Interviewer: Which surface of the target does this binder cover?

Designer: It covers a patch of loops and neighboring helices, with aromatic and charged side chains, on the molybdopterin synthase catalytic subunit from Pseudomonadota. All the structures and outcomes here are computed, and none has been measured.

Interviewer: The target's sequence is: MDGQPTCPLSISVRSEDFDIAAEIDRIGKNRREIGAIVTFTGLCRDEDGQLAALELEHYPGMAQAEISRMAKQALERWPLNGLTIIHRYGLIKPGENIVLVVAASRHRHAAFEAASFLMDYMKTNAPFWKREHLADGTAGGWVSSKEEDEESRKRWEEPRKSE

The starting binder, a 70-residue minibinder, is: SRRLSDEESAEYYRQAKKLLRARERERLAAVPESDEAERKRIREDSQSRLRRVMVALKNGKPEEAALALI

Computed backbone of the complex, before any changes:
Amino acid sequence: MDGQPTCPLSISVRSEDFDIAAEIDRIGKNRREIGAIVTFTGLCRDEDGQLAALELEHYPGMAQAEISRMAKQALERWPLNGLTIIHRYGLIKPGENIVLVVAASRHRHAAFEAASFLMDYMKTNAPFWKREHLADGTAGGWVSSKEEDEESRKRWEEPRKSE
Amino acid sequence: SRRLSDEESAEYYRQAKKLLRARERERLAAVPESDEAERKRIREDSQSRLRRVMVALKNGKPEEAALALI
Repeated sequence: MDGQPTCPLSISVRSEDFDIAAEIDRIGKNRREIGAIVTFTGLCRDEDGQLAALELEHYPGMAQAEISRMAKQALERWPLNGLTIIHRYGLIKPGENIVLVVAASRHRHAAFEAASFLMDYMKTNAPFWKREHLADGTAGGWVSSKEEDEESRKRWEEPRKSE
Repeated sequence: SRRLSDEESAEYYRQAKKLLRARERERLAAVPESDEAERKRIREDSQSRLRRVMVALKNGKPEEAALALI
């Protein structure tokens, strides 16, 4: 369908890196109703030079399904004009991108809230397992989430008066 | 016995995680905060079981996922 508006929800689970600026442009292009775009980029940190690579393992269909479920909850909760989520898997080197959330809305509050909600939930609920490969050639065990990430997610389960 | 859909697998994984987190909280409540070694073993057991669920679902073996939760 030539000239049709882009789908307001775009989800990609993939191994290849992404172009942040291109994704922001795509969601906002020719969309005069958008007054705010909030973008979060998660990157692979270099833990004092000790990390050679971060390995992310997932179940492709299950990961897509869970991220889609979380995204639909955000669309029901906030009046967004567009939402893009990209999550990588495989071997990721320090400094490379891992995850992108682009939330577009008429006003900034919805975009900020949706992006924060999605990142809190993705850190704990998206079925990605990570393993660190260290510069000395050793590898850590597979882990899913940290305790502090669970606390951030739990705040979204409380009733919100302004909704 | 049968392979779950992607959506069914996602729901199963969420319920398994909820169950394992609840059991972990109960087990940790029975162990003194000073017993760091036992608390670490409890958390590692929960992580190990949840990973076994994920792998079993990915491999189309939901009966093995159920065994990880016993």

Each step is compared with the parent, the best design so far. What does Q47R do?

Designer: It is predicted to be severely damaging. Gln47, on binder helix 2, rests against target Trp129 and hydrogen-bonds to the backbone of Ser144. With arginine, no reliable pose emerges, perhaps because the longer, charged side chain fits poorly.

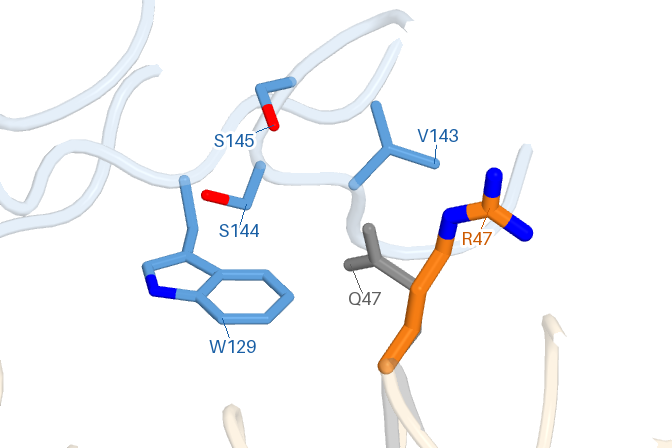
Q47R overlaid on the parent's pose, with the old side chain gray, the new one orange, and target residues including Trp129 and Ser144 blue. Here and below, any dashes link polar atoms that lie close in one sampled model; some don't hold up in repeat predictions, and the text doesn't count them.

Interviewer: And K17E, on helix 1?

Designer: That is computed to be strongly unfavorable. Binder Lys17 hydrogen-bonds to the target's Thr124 backbone and forms a salt bridge with Glu150. Glutamate probably repels Glu150, and the binder's placement becomes uncertain.

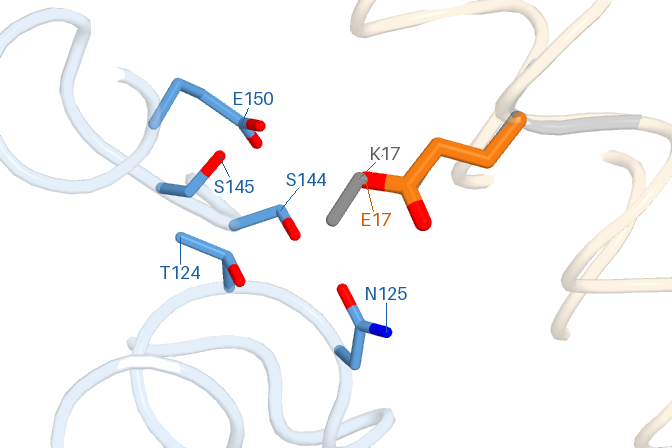
K17E overlaid near target Thr124 and Glu150.

Interviewer: What about L57Q, on helix 2?

Designer: The mutation is predicted to be very damaging. Binder Leu57 lies against target Tyr59. Polar glutamine is presumably a poorer partner for that ring, and no dependable complex is modelled.

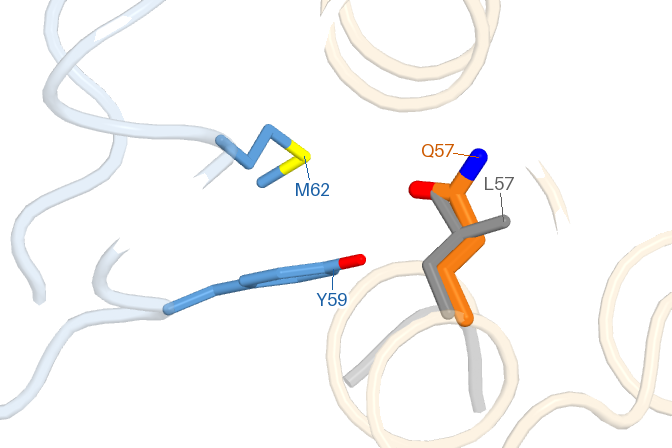
L57Q overlaid near target Tyr59 and Met62.

Interviewer: How does M54K fare?

Designer: It is computed to be unfavorable. Met54, on binder helix 2, contacts target Trp129. Lysine leaves the pose unresolved, plausibly because burying a charge beside that ring is costly.

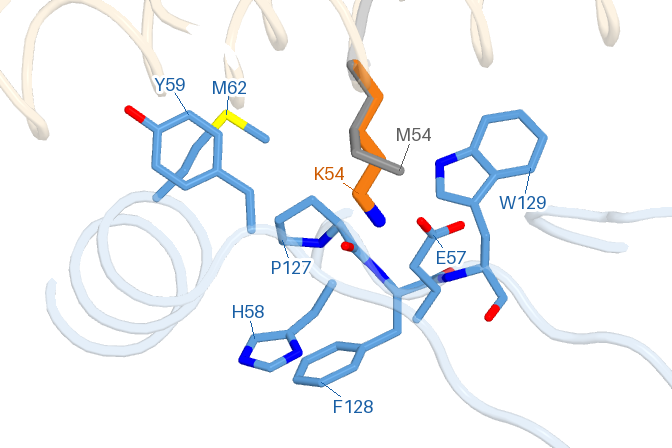
M54K overlaid near target Tyr59 and Trp129.

Interviewer: And L57K?

Designer: This step is computed to be highly unfavorable. Lysine has a long hydrocarbon stem, but its charged tip apparently keeps it from replacing leucine against target Tyr59. The binder finds no convincing position.

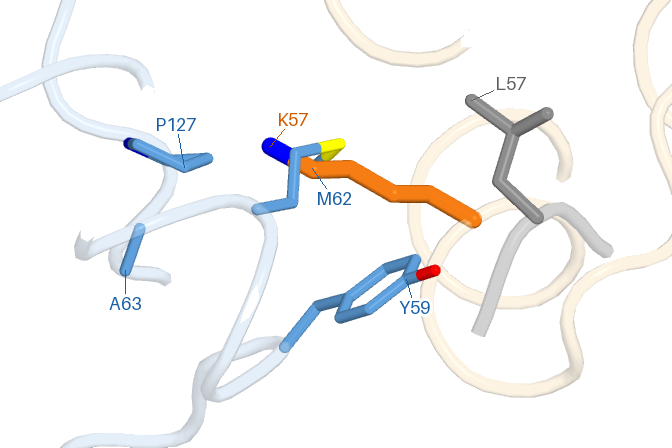
L57K overlaid near target Tyr59 and Met62.

Interviewer: What of the opposite charge, L57D?

Designer: Aspartate is predicted to be severely damaging, again without a trustworthy pose. Since neutral polar, positive and negative replacements all fare badly, target Tyr59 seems to need a hydrophobic neighbor. The starting design remains the parent.

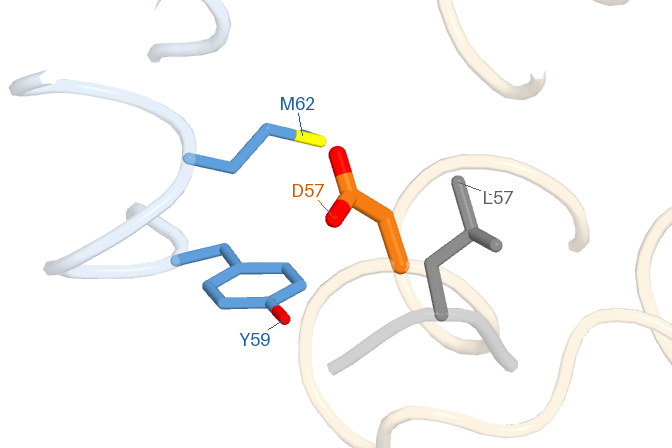
L57D overlaid near target Tyr59 and Met62.

Interviewer: What happens with K18E, on helix 1?

Designer: It is computed to be favorable and joins the parent. Neither side chain touches the target consistently here, and binder Arg21 loses its hydrogen bond to target Ser145, so the contacts don't explain the gain.

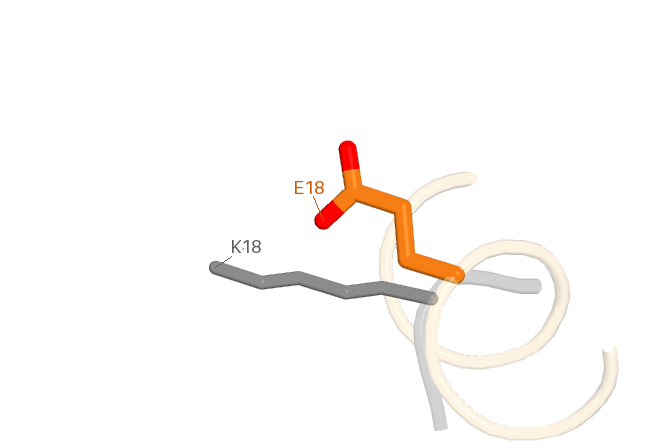
K18E, with no target residue close enough to draw.

Interviewer: And R25Y, further along that helix?

Designer: Tyrosine is predicted to be tolerated, with no real gain, so the parent stays. Binder Arg25 sits near the like charge of target Lys154. Tyrosine removes that pairing but makes no lasting contact of its own.

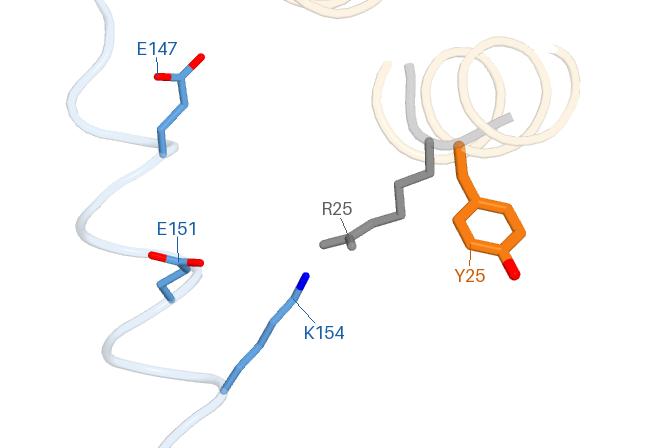
R25Y with target Glu147, Glu151 and Lys154.

Interviewer: What does Q47I+L57F do?

Designer: The pair is computed to be unfavorable. Binder Ile47 still touches target Trp129 but cannot hydrogen-bond to the Ser144 backbone. Binder Phe57 stays against target Tyr59, while neighboring Lys58 loses its hydrogen bond to the target's His58 backbone. Either mutation could be responsible.

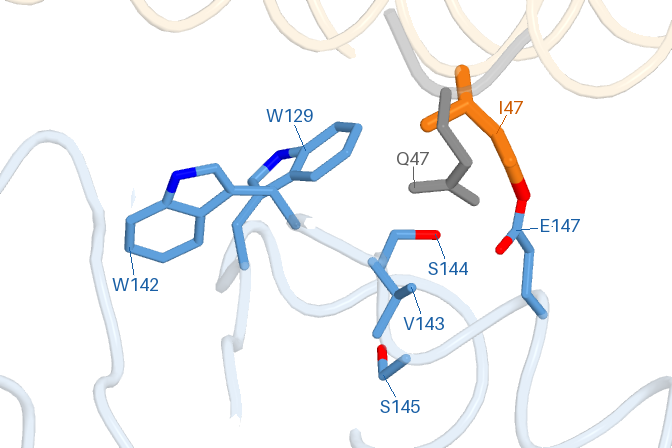
Q47I with target Trp129 and Ser144.

Interviewer: And K17M+E24R, both on helix 1?

Designer: Together they are predicted to be advantageous, and both carry forward. Binder Met17 gives up lysine's bonds to target Thr124 and Glu150 and settles against Asn125. Binder Glu24 has no stable contact, whereas Arg24 forms salt bridges with target Glu147 and Glu150. Binder Arg21 also picks up the target's Thr124 backbone. Arg24 may take over the charge pairing, but neither mutation can be credited alone.

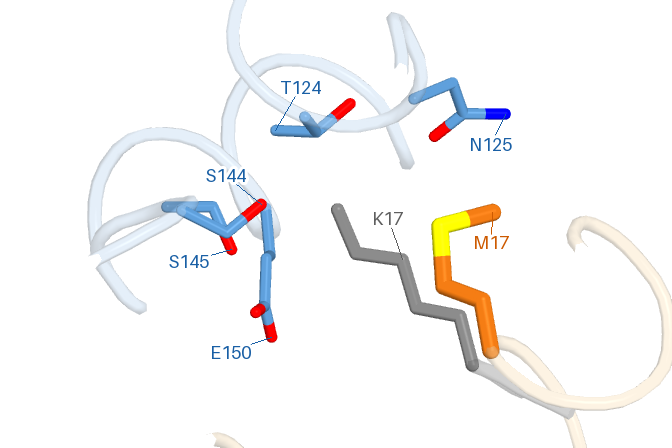
K17M with target Thr124, Asn125 and Glu150.

Interviewer: What about R3I, in the binder's opening loop?

Designer: It is predicted to be neutral and isn't kept. Arg3 only grazes target Tyr59, and isoleucine has no consistent contact. Binder Ser9 also leaves that ring, at no apparent cost.

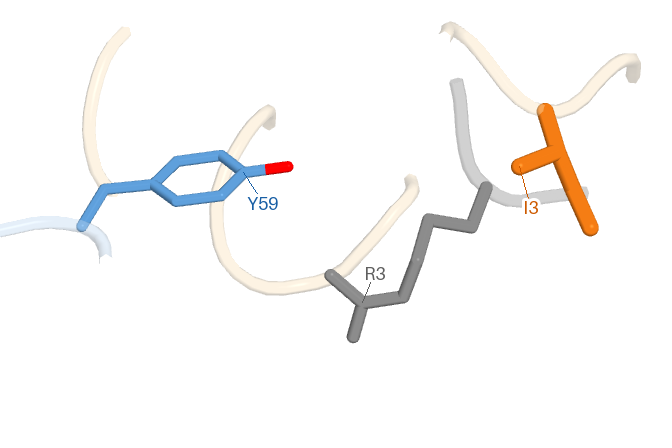
R3I with target Tyr59.

Interviewer: How does M54E turn out?

Designer: Glutamate is predicted to be very damaging, leaving no reliable pose. In this parent, binder Met54 touches target Glu57 and Trp129. A carboxylate there would probably be both partly buried and repelled by Glu57.

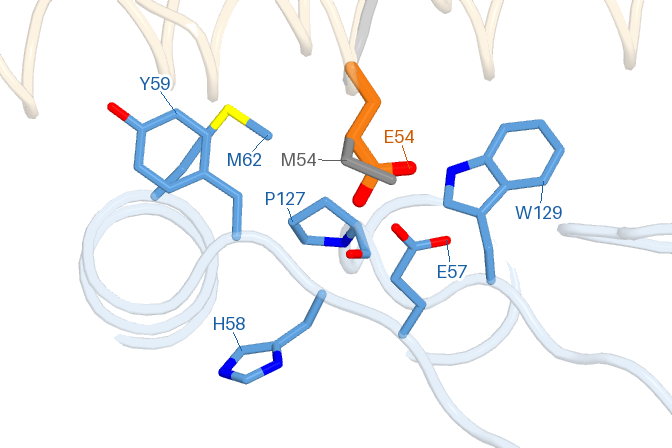
M54E overlaid near target Glu57 and Trp129.

Interviewer: And R43Y, on helix 2?

Designer: This one is predicted to be tolerated, without improving on the parent. Binder Arg43 forms a salt bridge with target Glu147. Tyrosine instead lies along target Ser145, Lys146 and Glu147, hydrogen-bonding to the first two. Binder Ser9 and Met54 gain contacts, but Lys58 loses its salt bridge to target Glu57. The changes may cancel, and arginine stays.

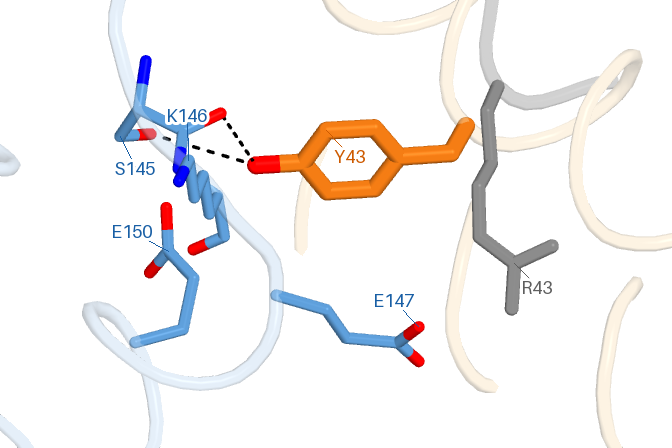
R43Y with target Ser145, Lys146 and Glu147.

Interviewer: What comes of R24K+Q47R?

Designer: The combination is computed to be unfavorable. Binder Lys24 keeps the salt bridge to target Glu150 but loses Glu147. Binder Arg47 touches target Trp129 and Val143, without glutamine's hydrogen bonds to the Ser144 and Ser145 backbone. The earlier Q47R step makes that mutation a suspect, though both may contribute.

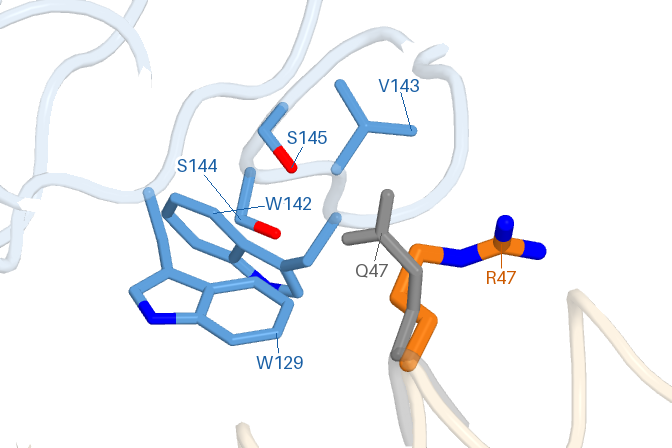
Q47R with target Trp129, Val143 and Ser144.

Interviewer: And R14E, on helix 1?

Designer: It is predicted to be severely damaging. Binder Arg14 lies against target Arg69, so reversing its charge looks attractive, yet the pose becomes uncertain. Target Glu66, which pairs with Arg14 in the starting design, may repel the glutamate.

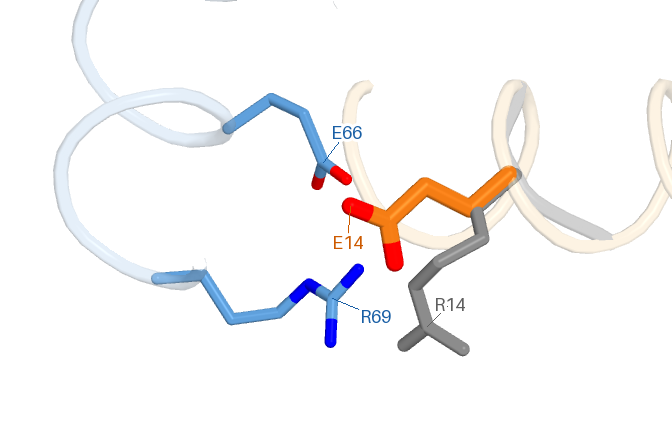
R14E overlaid near target Glu66 and Arg69.

Interviewer: What does R51S do, on helix 2?

Designer: Serine is computed to be strongly unfavorable. Binder Arg51 forms a salt bridge with target Glu57 and leans on Trp129 and Trp142. Serine retains only Trp129, suggesting that arginine's reach and charge matter.

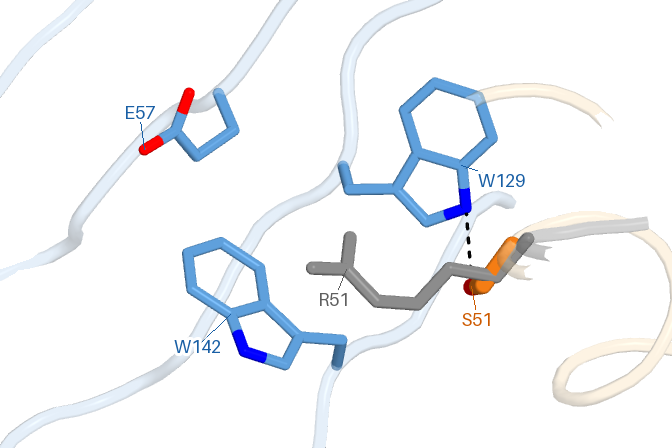
R51S with target Glu57, Trp129 and Trp142.

Interviewer: And M54Y?

Designer: That mutation is predicted to be advantageous and enters the parent. Where methionine touches target Glu57 and Trp129, tyrosine also reaches Tyr59, Met62 and Pro127. The binder's Leu57 backbone gains a hydrogen bond to target Tyr59, while binder Ser9 loses contact with that ring. A large, uncharged ring seems to fill a hollow that suits neither lysine nor glutamate.

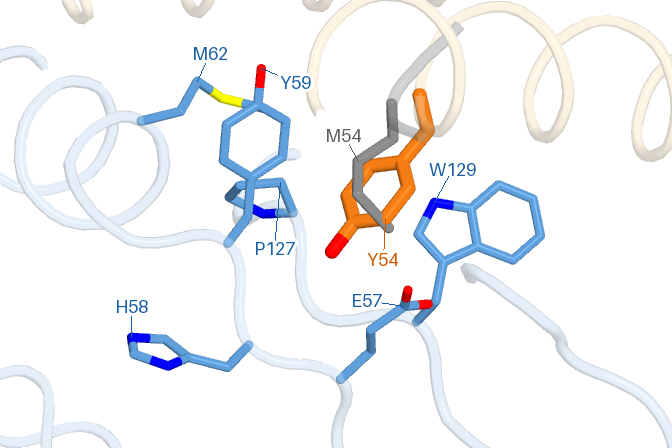
M54Y with target Tyr59, Met62, Pro127 and Trp129.

Interviewer: How about Q47H?

Designer: Histidine is predicted to be tolerated, but no better, so it isn't kept. Binder Gln47 now touches target Trp129 and Val143 without its earlier hydrogen bonds. Histidine keeps Trp129 and hydrogen-bonds to the target's Trp142 backbone. A medium-sized polar residue may be enough here.

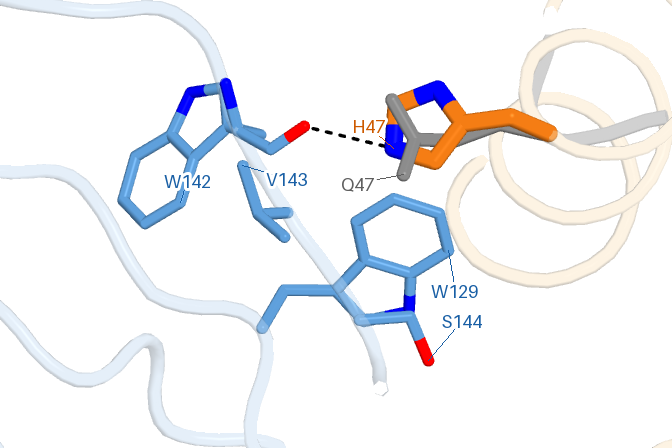
Q47H with target Trp129, Trp142 and Val143.

Interviewer: And Y12V, on helix 1?

Designer: It is computed to be neutral, and the parent is unchanged. Neither residue engages the target steadily, which fits that result.

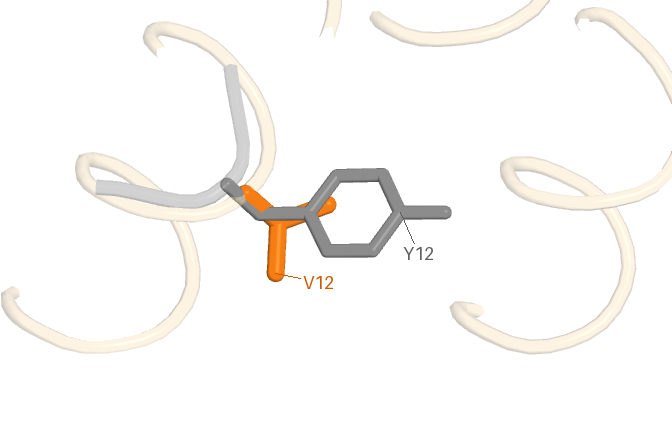
Y12V, with no target residue close enough to draw.

Interviewer: Which design comes out best overall?

Designer: The one carrying K17M+K18E+E24R+M54Y. It is computed to be far more favorable than the start, with a confidently predicted interface. In this model, binder Glu18 forms a salt bridge with target Arg153, a contact not seen when that mutation first appears.

Its sequence is: SRRLSDEESAEYYRQAMELLRARRRERLAAVPESDEAERKRIREDSQSRLRRVYVALKNGKPEEAALALI

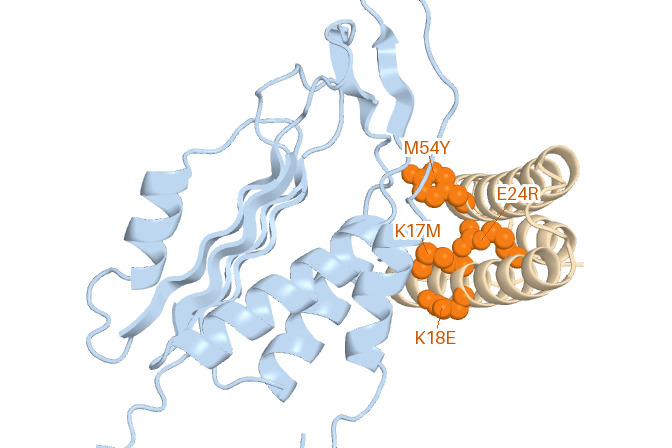
The final complex, with the target pale blue, the binder pale orange and the mutated side chains as orange spheres.

Interviewer: So what does this target want from a binder?

Designer: The predictions favor a helix that covers target Tyr59 and Trp129, with tyrosine at binder position 54 and hydrophobic leucine at 57. Beside these, they favor arginine at 51, reaching target Glu57 and both tryptophans, and glutamine or histidine at 47. On binder helix 1, they favor keeping Arg14, placing glutamate at 18, and combining Met17 with Arg24, which faces target Glu147 and Glu150.

They argue against charge at binder position 54, polar or charged residues at 57, arginine at 47, serine at 51, and glutamate at 14 or 17. Binder positions 3, 12, 25 and 43 each accept the one substitution tried, without a predicted benefit.